The glucose-subfamily IIA component of the Bacillota PTS system posed a mixed chemical problem for an antibody. Its site set acidic side chains and exposed backbone beside small nonpolar patches, so a binder had to cover greasy surface without stranding the polar groups next to it. All structures and effects on binding here were computed, not measured, and may be mistaken.

Target sequence: MFGFGKKEKEIYAPVDGELIQINQVNDPVFSTKAMGEGFAIDPSNGKIFSPIKGTVTSIFPTKHAIGLVDKDGLEVLIHIGIDTVELAGEGFELLVAEGAKVKPSTPLVKVDLDYLAEKGKEATTMIVFPNLKEKKLSIHPGVVEAAATIGTLE

Starting antibody Fv: VH: QVQLVQSGAEVKKPGASVKVSCRASGYTPPYSTDSWVRQAPGQGLEWMGWINPNSGDTDYSQKLQGRVTMTTDTSTNTVYMELRTLQSDDTAVYYCARLEYYESLSGESDYSDVWGQGTTVTVSS VL: DVVMTQSPLSLPVTLGQPASISCRSSQSRNSKRGKNLLNWFQQGPGQSPRRLIYKLSKRDSGVPDRFSGSGSGTDFTLKISRVEAEDVGVYYCMQIIEGKGTFGGGTKVEIK

Predicted structure:
């Protein structure tokens, strides 16, 4: 059995709040992992940072979802809130553009949490890994601060 | 519009295994989860587990953990449910069902629910 | 071990009249997390089940607006405002808790 070259990737909290398992998200697409393995944070404020060091590959026109990739081709999707595509971009302020290089200290988007609440939207922010394959996610639920290490991939 | 077609009825003896297939046809969105649900004669519905048909990730009911295995073959768009160590109370109709999710860039989202026709599994000595 | 308890078990109804089906979860969530994971299914005689309501109160495509879902905490309700002949069948609630589904025992709706 060869273990050489196997390295764990660190994953960082994108926002201050309470980190929960993906199966605890209040939406079946996430809780049944239809969108992939991941985790979520119930945010205490609206400033969303990158959970990885990498590059922004896509930003939804509605600004609620952002795609990232790291140097090894790991894909990450950040989905901000539940049913927030319906807000059509209102309540979101982009701070980066497609192609930007990012790291855990890089803010990506500001979210108006009061506006989401006014519109009846949960602000739970999901981080999912669509191409995770054989890697295993280990996370540590609890209260977290943005840019803190909160878990690893295999 | 996806359709789910399941394999045909099976008769098994106690202690055997059964493997039921569920083939998807048509176009599907990239986000989906397939569930397996069974219904014993005259009884209600019982959830058995979920599988992501693309990644193969699974979650099983506590009751069936250790006896059930779900797998996917993306080249044939087919999901399989295998139940081992069959007993007479495993006699049921076995359904596959697919939750699909679509989220458009224009701000629309849609959830859909599609069920297979069911596969009768009879376990008798 | 989550148990979903439905009542009544059998519901004879008169065409054109309202009907109400209750579902109670044994799992106390003490939060809003379980609310959006409550579904309602309908199974006609000899048919596969189909979803009527997802995420507590959202109707699936093609479901008439006479069906509505509501609830809070551990108590959930499916209402049919005016029962039609096609509404006969067995109705099931289902809740997803930590990624695992649990069906209620069912409520058989039949026309008097």
């Amino acid at each position: 059995m060869f273990g050489f070259g196997k390295k764990e990737k660190e994953i960082y909290a994108p926002v201050d709040g309470e980190l929960i398992q993906i199966n605890q998200v209040n939406d079946p697409v996430f809780s049944t992992k239809a969108m992939g393995e991941g985790f979520a944070i119930d945010p205490s404020n609206g400033k969303i940072f990158s959970p990885i060091k990498g590059t922004v590959t896509s930003i939804f026109p509605t600004k609620h979802a952002i795609g990232l990739v790291d140097k090894d081709g790991l894909e990450v999707l950040i989905h901000i809130g539940i049913d927030t595509v319906e807000l059509a971009g209102e309540g979101f302020e982009l701070l980066v553009a497609e192609g930007a290089k990012v790291k855990p200290s890089t803010p990506l988007v500001k979210v108006d949490l009061d506006y989401l609440a006014e519109k009846g939207k949960e602000a739970t922010t999901m981080i999912v890994f669509p191409n995770l394959k054989e890697k295993k996610l280990s996370i540590h639920p609890g209260v977290v601060e943005a840019a803190a290490t909160i878990g690893t991939l295999e | 519009q996806v359709q789910l077609v399941q394999s045909g009825a099976e008769v098994k003896k106690p202690g055997a295994s059964v493997k039921v297939s569920c083939r998807a046809s048509g176009y599907t969105p990239p986000y989906s989860t397939d569930s397996w649900v069974r219904q014993a004669p005259g009884q209600g519905l019982e959830w058995m587990g979920w599988i992501n048909p693309n990644s193969g990730d699974t979650d099983y009911s506590q009751k069936l953990q250790g006896r059930v295995t779900m797998t996917t073959d993306t080249s044939t768009n087919t999901v399989y449910m295998e139940l081992r160590t069959l007993q007479s109370d495993d006699t049921a109709v076995y359904y596959c069902a697919r939750l699909e999710y679509y989220e458009s860039l224009s701000g629309e989202s849609d959830y859909s629910d599609v069920w297979g026709q069911g596969t009768t599994v009879t376990v008798s000595s | 071990d989550v148990v979903m308890t439905q009542s009544p078990l059998s519901l004879p109804v008169t065409l054109g009249q309202p009907a109400s089906i209750s579902c109670r979860s044994s799992q106390s969530r003490n939060s809003k997390r379980g609310k959006n994971l409550l579904n309602w299914f309908q199974q006609g005689p000899g048919q596969s089940p189909r979803r009527l309501i997802y995420k507590l109160s959202k109707r699936d495509s093609g479901v008439p607006d006479r069906f509505s879902g509501s609830g809070s905490g551990t108590d959930f309700t499916l209402k049919i405002s005016r029962v039609e002949a096609e509404d006969v069948g067995v109705y099931y609630c289902m809740q997803i808790i930590e990624g695992k589904g649990t069906f209620g025992g069912g409520t058989k709706v039949e026309i008097k």

Binder residues are marked HC (heavy chain) or LC (light chain) and numbered sequentially along each chain; unmarked residues belong to the target. Each variant was compared with the reference, the best design up to that point.

## Variant 1: HC 31, 52 and 105

The changes were HC Tyr31 to Phe, HC Asn52 to His and HC Leu105 to Phe. The tyrosine had rested on Met35, the asparagine had hydrogen-bonded to the Lys33 backbone, and the leucine had covered Phe60 and Pro61.

This variant was predicted to destabilize the complex and was dropped. HC Phe31 kept Met35, HC His52 bonded to the Ala34 backbone, and HC Phe105 met Phe60, Ala65 and His79. Nearby, HC Thr33 lost its hydrogen bonds to Thr32 and Ala34, which may have outweighed the new packing.

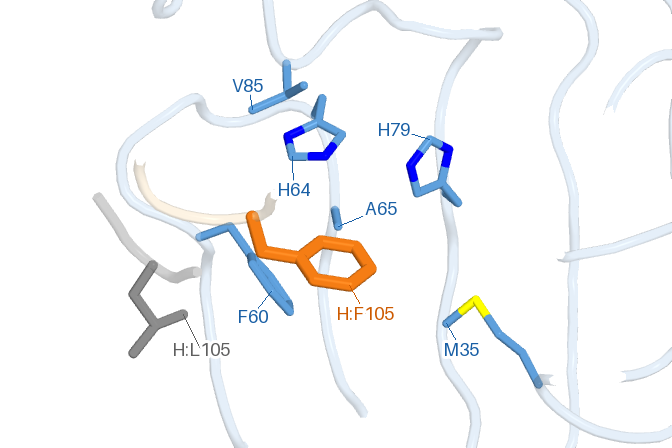
HC Leu105 to Phe near Phe60, Ala65 and His79, with the old binder overlaid on the new pose (old side chain gray, new orange, target blue). These views use one predicted model apiece and draw its polar contacts as dashes; the text goes by what most predictions agree on, which may be fewer bonds.

## Variant 2: HC 31 and 52

HC Tyr31 to His altered the ring against Met35, while HC Asn52 to Leu replaced the amide bonded to the Lys33 backbone.

The predicted destabilization was large, and both were discarded. No reliable binding arrangement emerged, so the cause remained uncertain, although a leucine side chain cannot supply a hydrogen bond.

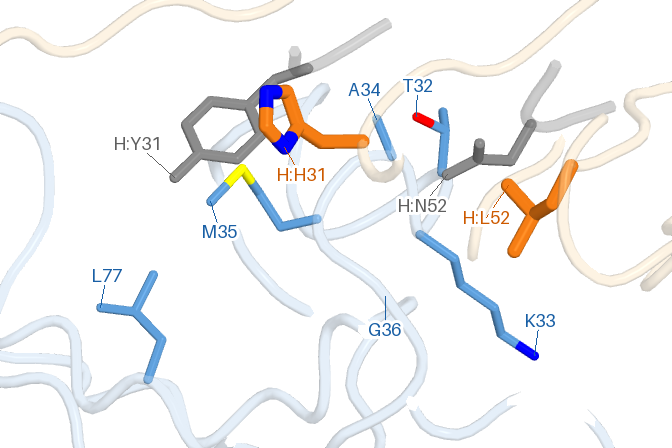
HC Asn52 to Leu and HC Tyr31 to His beside Lys33, Ala34 and Met35.

## Variant 3: LC 37 and 55

LC Leu37 to Val shortened a side chain lying on Asn26, Asp27 and Pro28. LC Lys55 to Tyr replaced a residue that touched Pro28 and formed salt bridges with Asp27 and Asp83.

Predicted stability hardly moved, and the reference stood. The valine retained the leucine's partners, while the tyrosine hydrogen-bonded to Asp27 and lay against both aspartates, perhaps compensating for the missing charge.

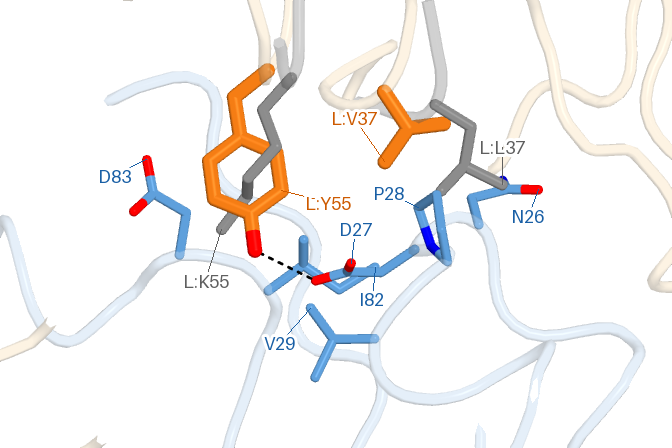
LC Lys55 to Tyr and LC Leu37 to Val near Asp27, Pro28 and Asp83, with the old binder overlaid on the new pose.

## Variant 4: HC 111 and LC 29

HC Tyr111 to Arg replaced a CDR-H3 residue that hydrogen-bonded to Asp27 and touched Val29. It came with LC Arg29 to Thr, at a position without lasting target contact.

The pair was predicted to stabilize the complex and became the reference. HC Arg111 formed a salt bridge with Asp27, while LC Thr29 stayed clear of the target. Charge pairing was a plausible explanation, but the arginine was not tested alone, and packing around Pro28 and Met35 also shifted.

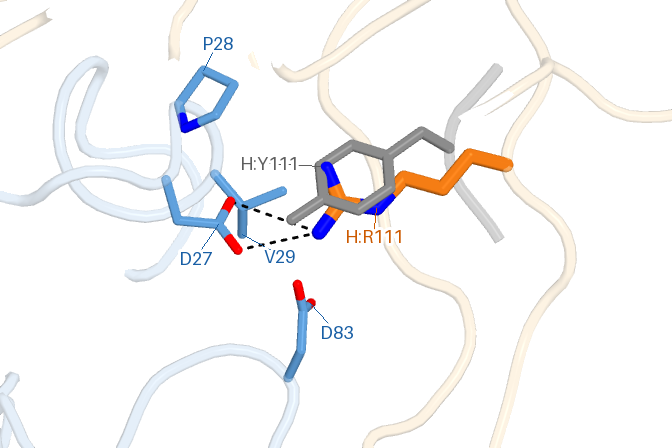
HC Tyr111 to Arg beside Asp27, Pro28 and Val29.

## Variant 5: LC 35 and 99

LC Lys35 to Tyr and LC Gly99 to Ser altered the fringe of the interface. The lysine had grazed Asn26, and the glycine had brushed Asn23, Ser31 and Thr32.

The complex was predicted to be destabilized, so neither was kept. The tyrosine found no stable partner, and the serine remained marginal. Indirect effects may have mattered: LC Lys32 lost its salt bridge with Glu18, and HC Asp57 approached the like-charged Glu37.

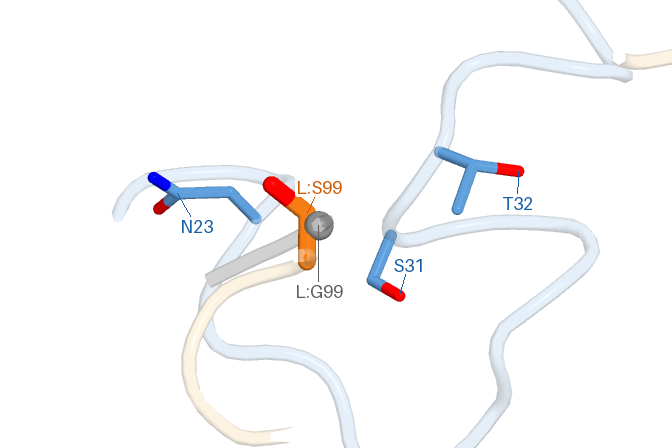
LC Gly99 to Ser near Asn23, Ser31 and Thr32.

## Variant 6: HC 33 and LC 37

HC Thr33 to Leu replaced a CDR-H1 residue that hydrogen-bonded to the Thr32 side chain and the backbone of Thr32 and Ala34. LC Leu37 to Ala trimmed the group covering Asn26, Asp27 and Pro28.

These changes were predicted to destabilize the complex and were set aside. The leucine touched Thr32 and Ala34 but had no hydroxyl to offer them, and the alanine reached only Pro28. Either loss could have been responsible.

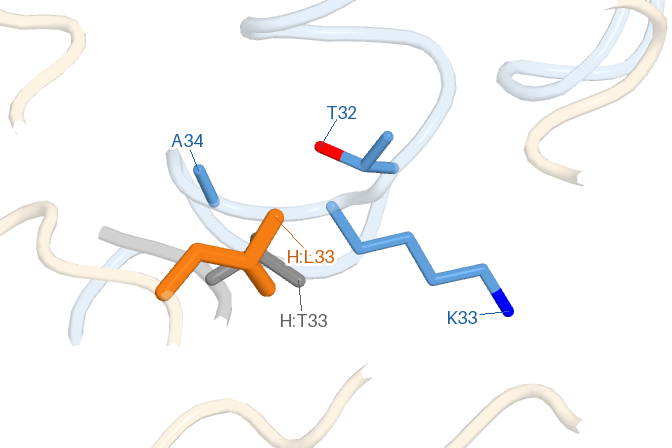
HC Thr33 to Leu against Thr32, Lys33 and Ala34.

## Variant 7: HC 33, HC 50 and LC 33

This variant combined HC Thr33 to Trp, HC Trp50 to Gln and LC Arg33 to His. The threonine had bonded to Thr32 and Ala34, the tryptophan had covered Thr32 and Lys33, and the arginine had touched Gln24 and paired with Asp42.

Severe destabilization was predicted, and the reference remained. The binder could not be placed with confidence. Crowding at HC 33, lost aromatic packing and lost charge were all possible causes.

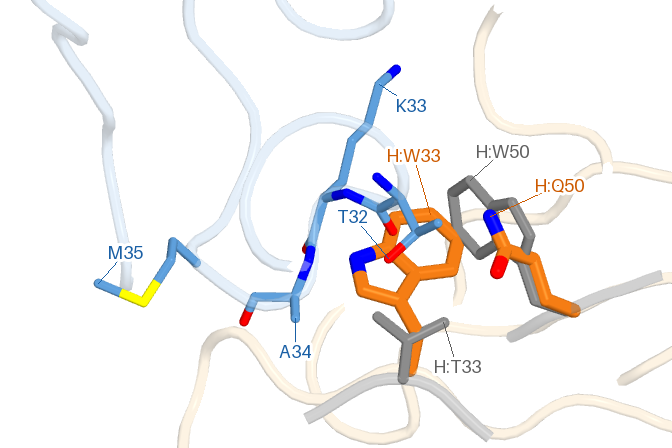
HC Thr33 to Trp and HC Trp50 to Gln near Thr32 and Ala34, with the variant overlaid on the earlier pose.

## Variant 8: LC 58 and 98

LC Lys58 to Arg altered the CDR-L2 partner of Asp83 and Glu86. LC Glu98 to Asn changed a residue that only skimmed Asn23 and Gln24.

Stability was predicted to stay about level, and neither change was adopted. The arginine preserved the salt bridges but neared the positive Lys121. The backbones of LC Asn98 and LC Gly99 bonded to Asn23, while LC Lys32 lost Glu18, so gains and losses may have cancelled.

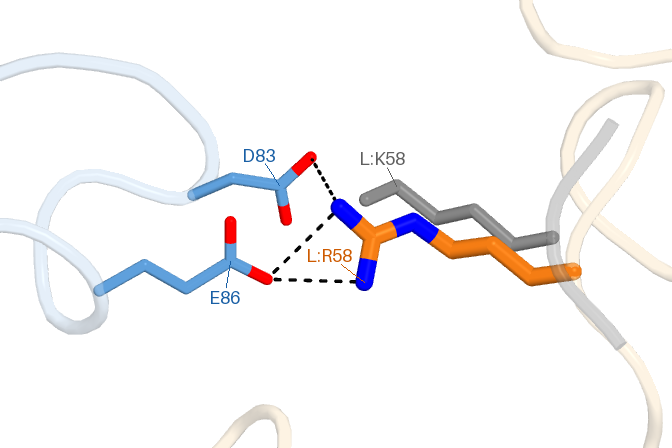
LC Lys58 to Arg beside Asp83 and Glu86.

## Variant 9: HC 52, HC 111 and LC 98

HC Asn52 to Asp, HC Arg111 to His and LC Glu98 to Gln came together. The old residues had, respectively, bonded to the Lys33 backbone, paired with Asp27, and lightly touched Asn23 and Gln24.

The set was predicted to destabilize the complex greatly and was abandoned. Without a trustworthy model, only general chemistry offered clues: aspartate cannot donate a hydrogen bond as an amide does, and mostly neutral histidine pairs poorly with an acid.

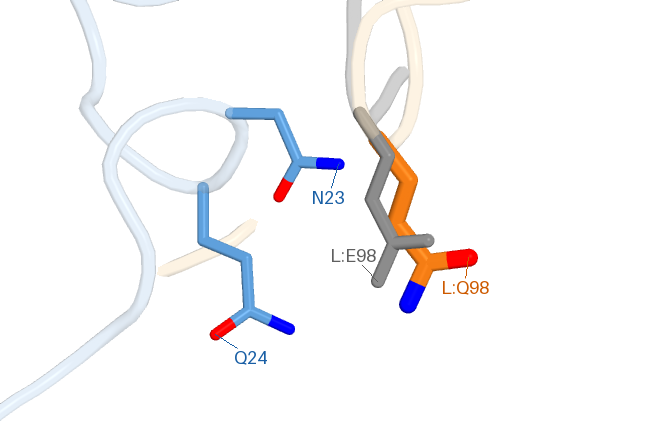
LC Glu98 to Gln near Asn23 and Gln24.

## Variant 10: HC 100, LC 33 and LC 34

HC Glu100 to Pro replaced a residue lying against Pro28 and Val29. LC Arg33 to Lys altered the partner of Gln24 and Asp42, and LC Gly34 to Glu added a side chain where the backbone bonded to Asn26.

A large predicted destabilization ruled this variant out. The lysine kept Asp42, but neither proline nor glutamate held the target, and HC Thr33 lost its hydrogen bonds. Proline may have distorted CDR-H3, or the added acid may have suited this acidic surface poorly.

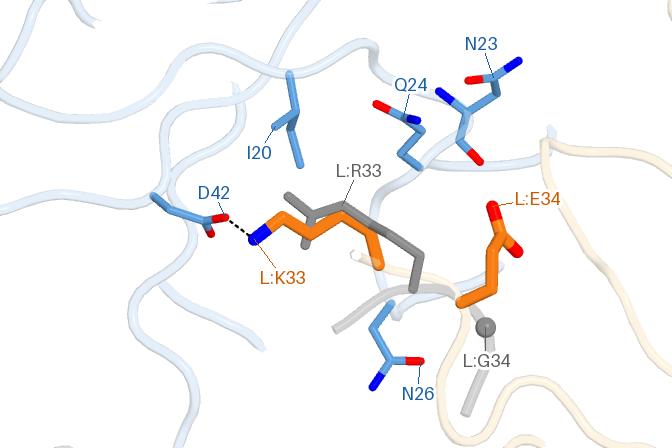
LC Arg33 to Lys and LC Gly34 to Glu near Gln24, Asn26 and Asp42.

## Variant 11: LC 34 and 58

LC Gly34 to Asn was paired with LC Lys58 to Arg. The glycine backbone had bonded to Asn26, and the lysine had bridged Asp83 and Glu86.

Together they were predicted to stabilize the complex, giving a new reference. Both positions kept those interactions, with the arginine again near Lys121. Since that arginine brought no net gain in variant 8, the asparagine or the combination may have mattered, but the contacts did not show why.

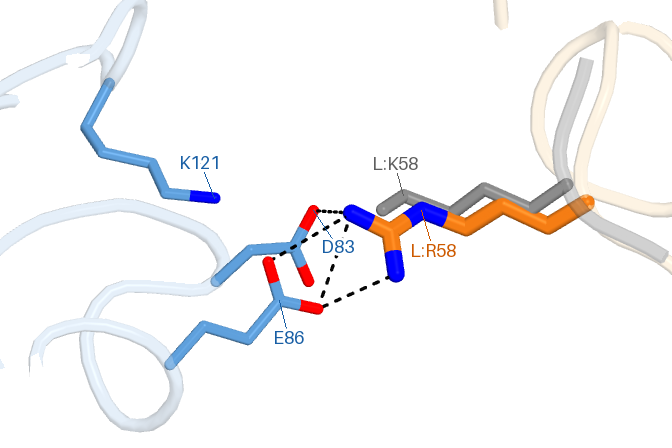
LC Lys58 to Arg among Asp83, Glu86 and Lys121.

## Variant 12: HC 29 and 32

HC Pro29 to Ser and HC Ser32 to Gly both lay in CDR-H1. The proline had no persistent contact, and the serine bonded to Ala34 backbone to backbone.

Predicted stability was essentially unchanged, so the reference was retained. HC Ser29 stayed away from the target, and HC Gly32 kept the bond, which needed no side chain.

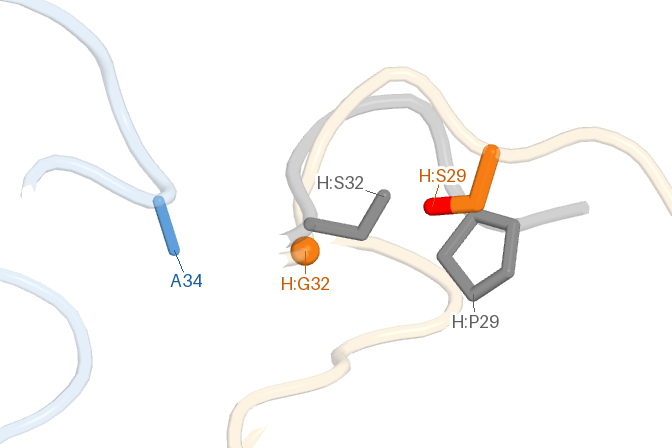
HC Ser32 to Gly and HC Pro29 to Ser, shown with Ala34.

## Variant 13: HC 106 and LC 34

HC Ser106 to Thr enlarged a residue that grazed Phe60. LC Asn34 to Gln lengthened one whose backbone bonded to Asn26.

The prediction showed no clear difference, and neither was carried forward. The threonine remained peripheral, while the glutamine bonded to the backbone of Asn23 and Val25. That gain was perhaps offset as LC Lys32 and LC Lys35 lost their bonds to Asn26.

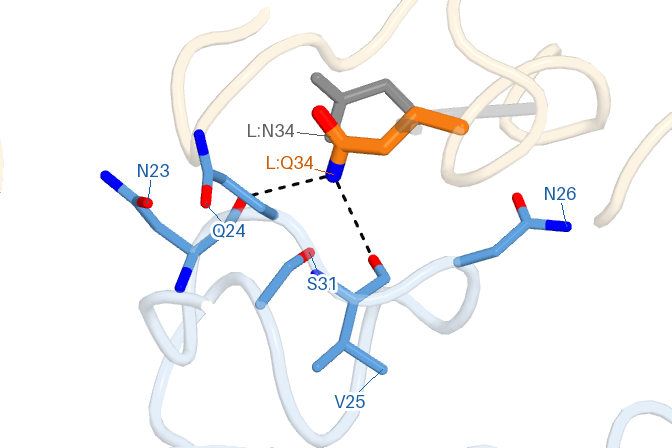
LC Asn34 to Gln beside Asn23, Val25 and Asn26.

## Variant 14: LC 29, 32 and 35

LC Thr29 to Arg restored the starting residue at a position off the target. LC Lys32 to Arg and LC Lys35 to Asp replaced lysines whose backbones bonded to Asn26; the first had also paired with Glu18.

The three were predicted to stabilize the complex and were kept. LC Arg29 still made no lasting contact. LC Arg32 paired with Asp42 and bonded to the Gln24 backbone, LC Asp35 added a side-chain bond to Asn26, and LC Arg33 gained a salt bridge with Glu122. This reorganized network probably outweighed the loss of the HC Arg111 bridge to Asp27 and the approach of HC Glu108 to Glu86.

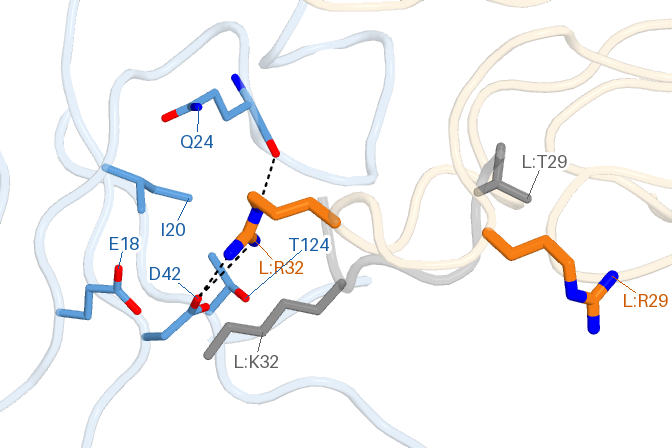
LC Lys32 to Arg and LC Thr29 to Arg, shown with Glu18, Gln24 and Asp42.

## What the predictions favored

Variant 14 was the best design, with a confidently modelled interface and far greater predicted stability than the start. Its net changes were HC Tyr111 to Arg, LC Lys32 to Arg, LC Gly34 to Asn, LC Lys35 to Asp and LC Lys58 to Arg.

Final sequence: VH: QVQLVQSGAEVKKPGASVKVSCRASGYTPPYSTDSWVRQAPGQGLEWMGWINPNSGDTDYSQKLQGRVTMTTDTSTNTVYMELRTLQSDDTAVYYCARLEYYESLSGESDRSDVWGQGTTVTVSS VL: DVVMTQSPLSLPVTLGQPASISCRSSQSRNSRRNDNLLNWFQQGPGQSPRRLIYKLSRRDSGVPDRFSGSGSGTDFTLKISRVEAEDVGVYYCMQIIEGKGTFGGGTKVEIK

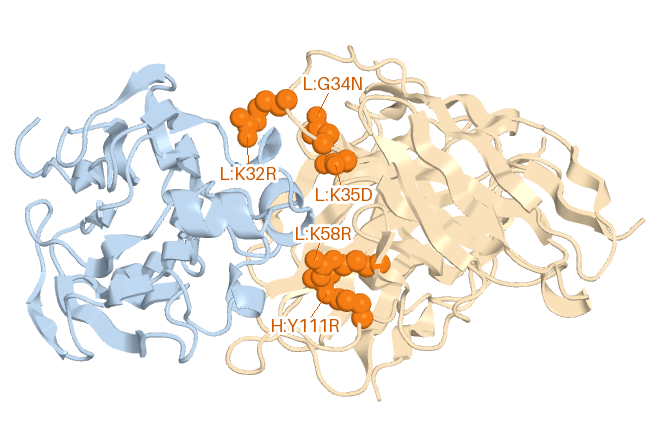
The final complex, with the target pale blue, the binder pale orange and side chains differing from the start as orange spheres.

The predictions favored positive side chains facing the target's acids: LC Arg32 at Asp42, LC Arg33 at Glu122, LC Lys55 at Asp27 and Asp83, and LC Arg58 at Asp83 and Glu86, although a variant with tyrosine at LC 55 was tolerated. Asn26 suited hydrogen bonds from LC Asp35 and LC Asn36. The stretch from Thr32 to Ala34 suited small polar partners, HC Thr33 and HC Asn52, with HC Trp50 alongside. Aromatic HC Tyr31 and HC Tyr102 covered Met35, and an aliphatic group at LC 37 covered Pro28.

Because changes always came in groups, the cautions were tentative. The predictions argued against bulky nonpolar residues at HC 33, replacement of HC Asn52, alanine at LC 37, proline at HC 100 and glutamate at LC 34. Most consistently, they favored keeping the hydrogen bonds to the target's Thr32–Ala34 backbone intact.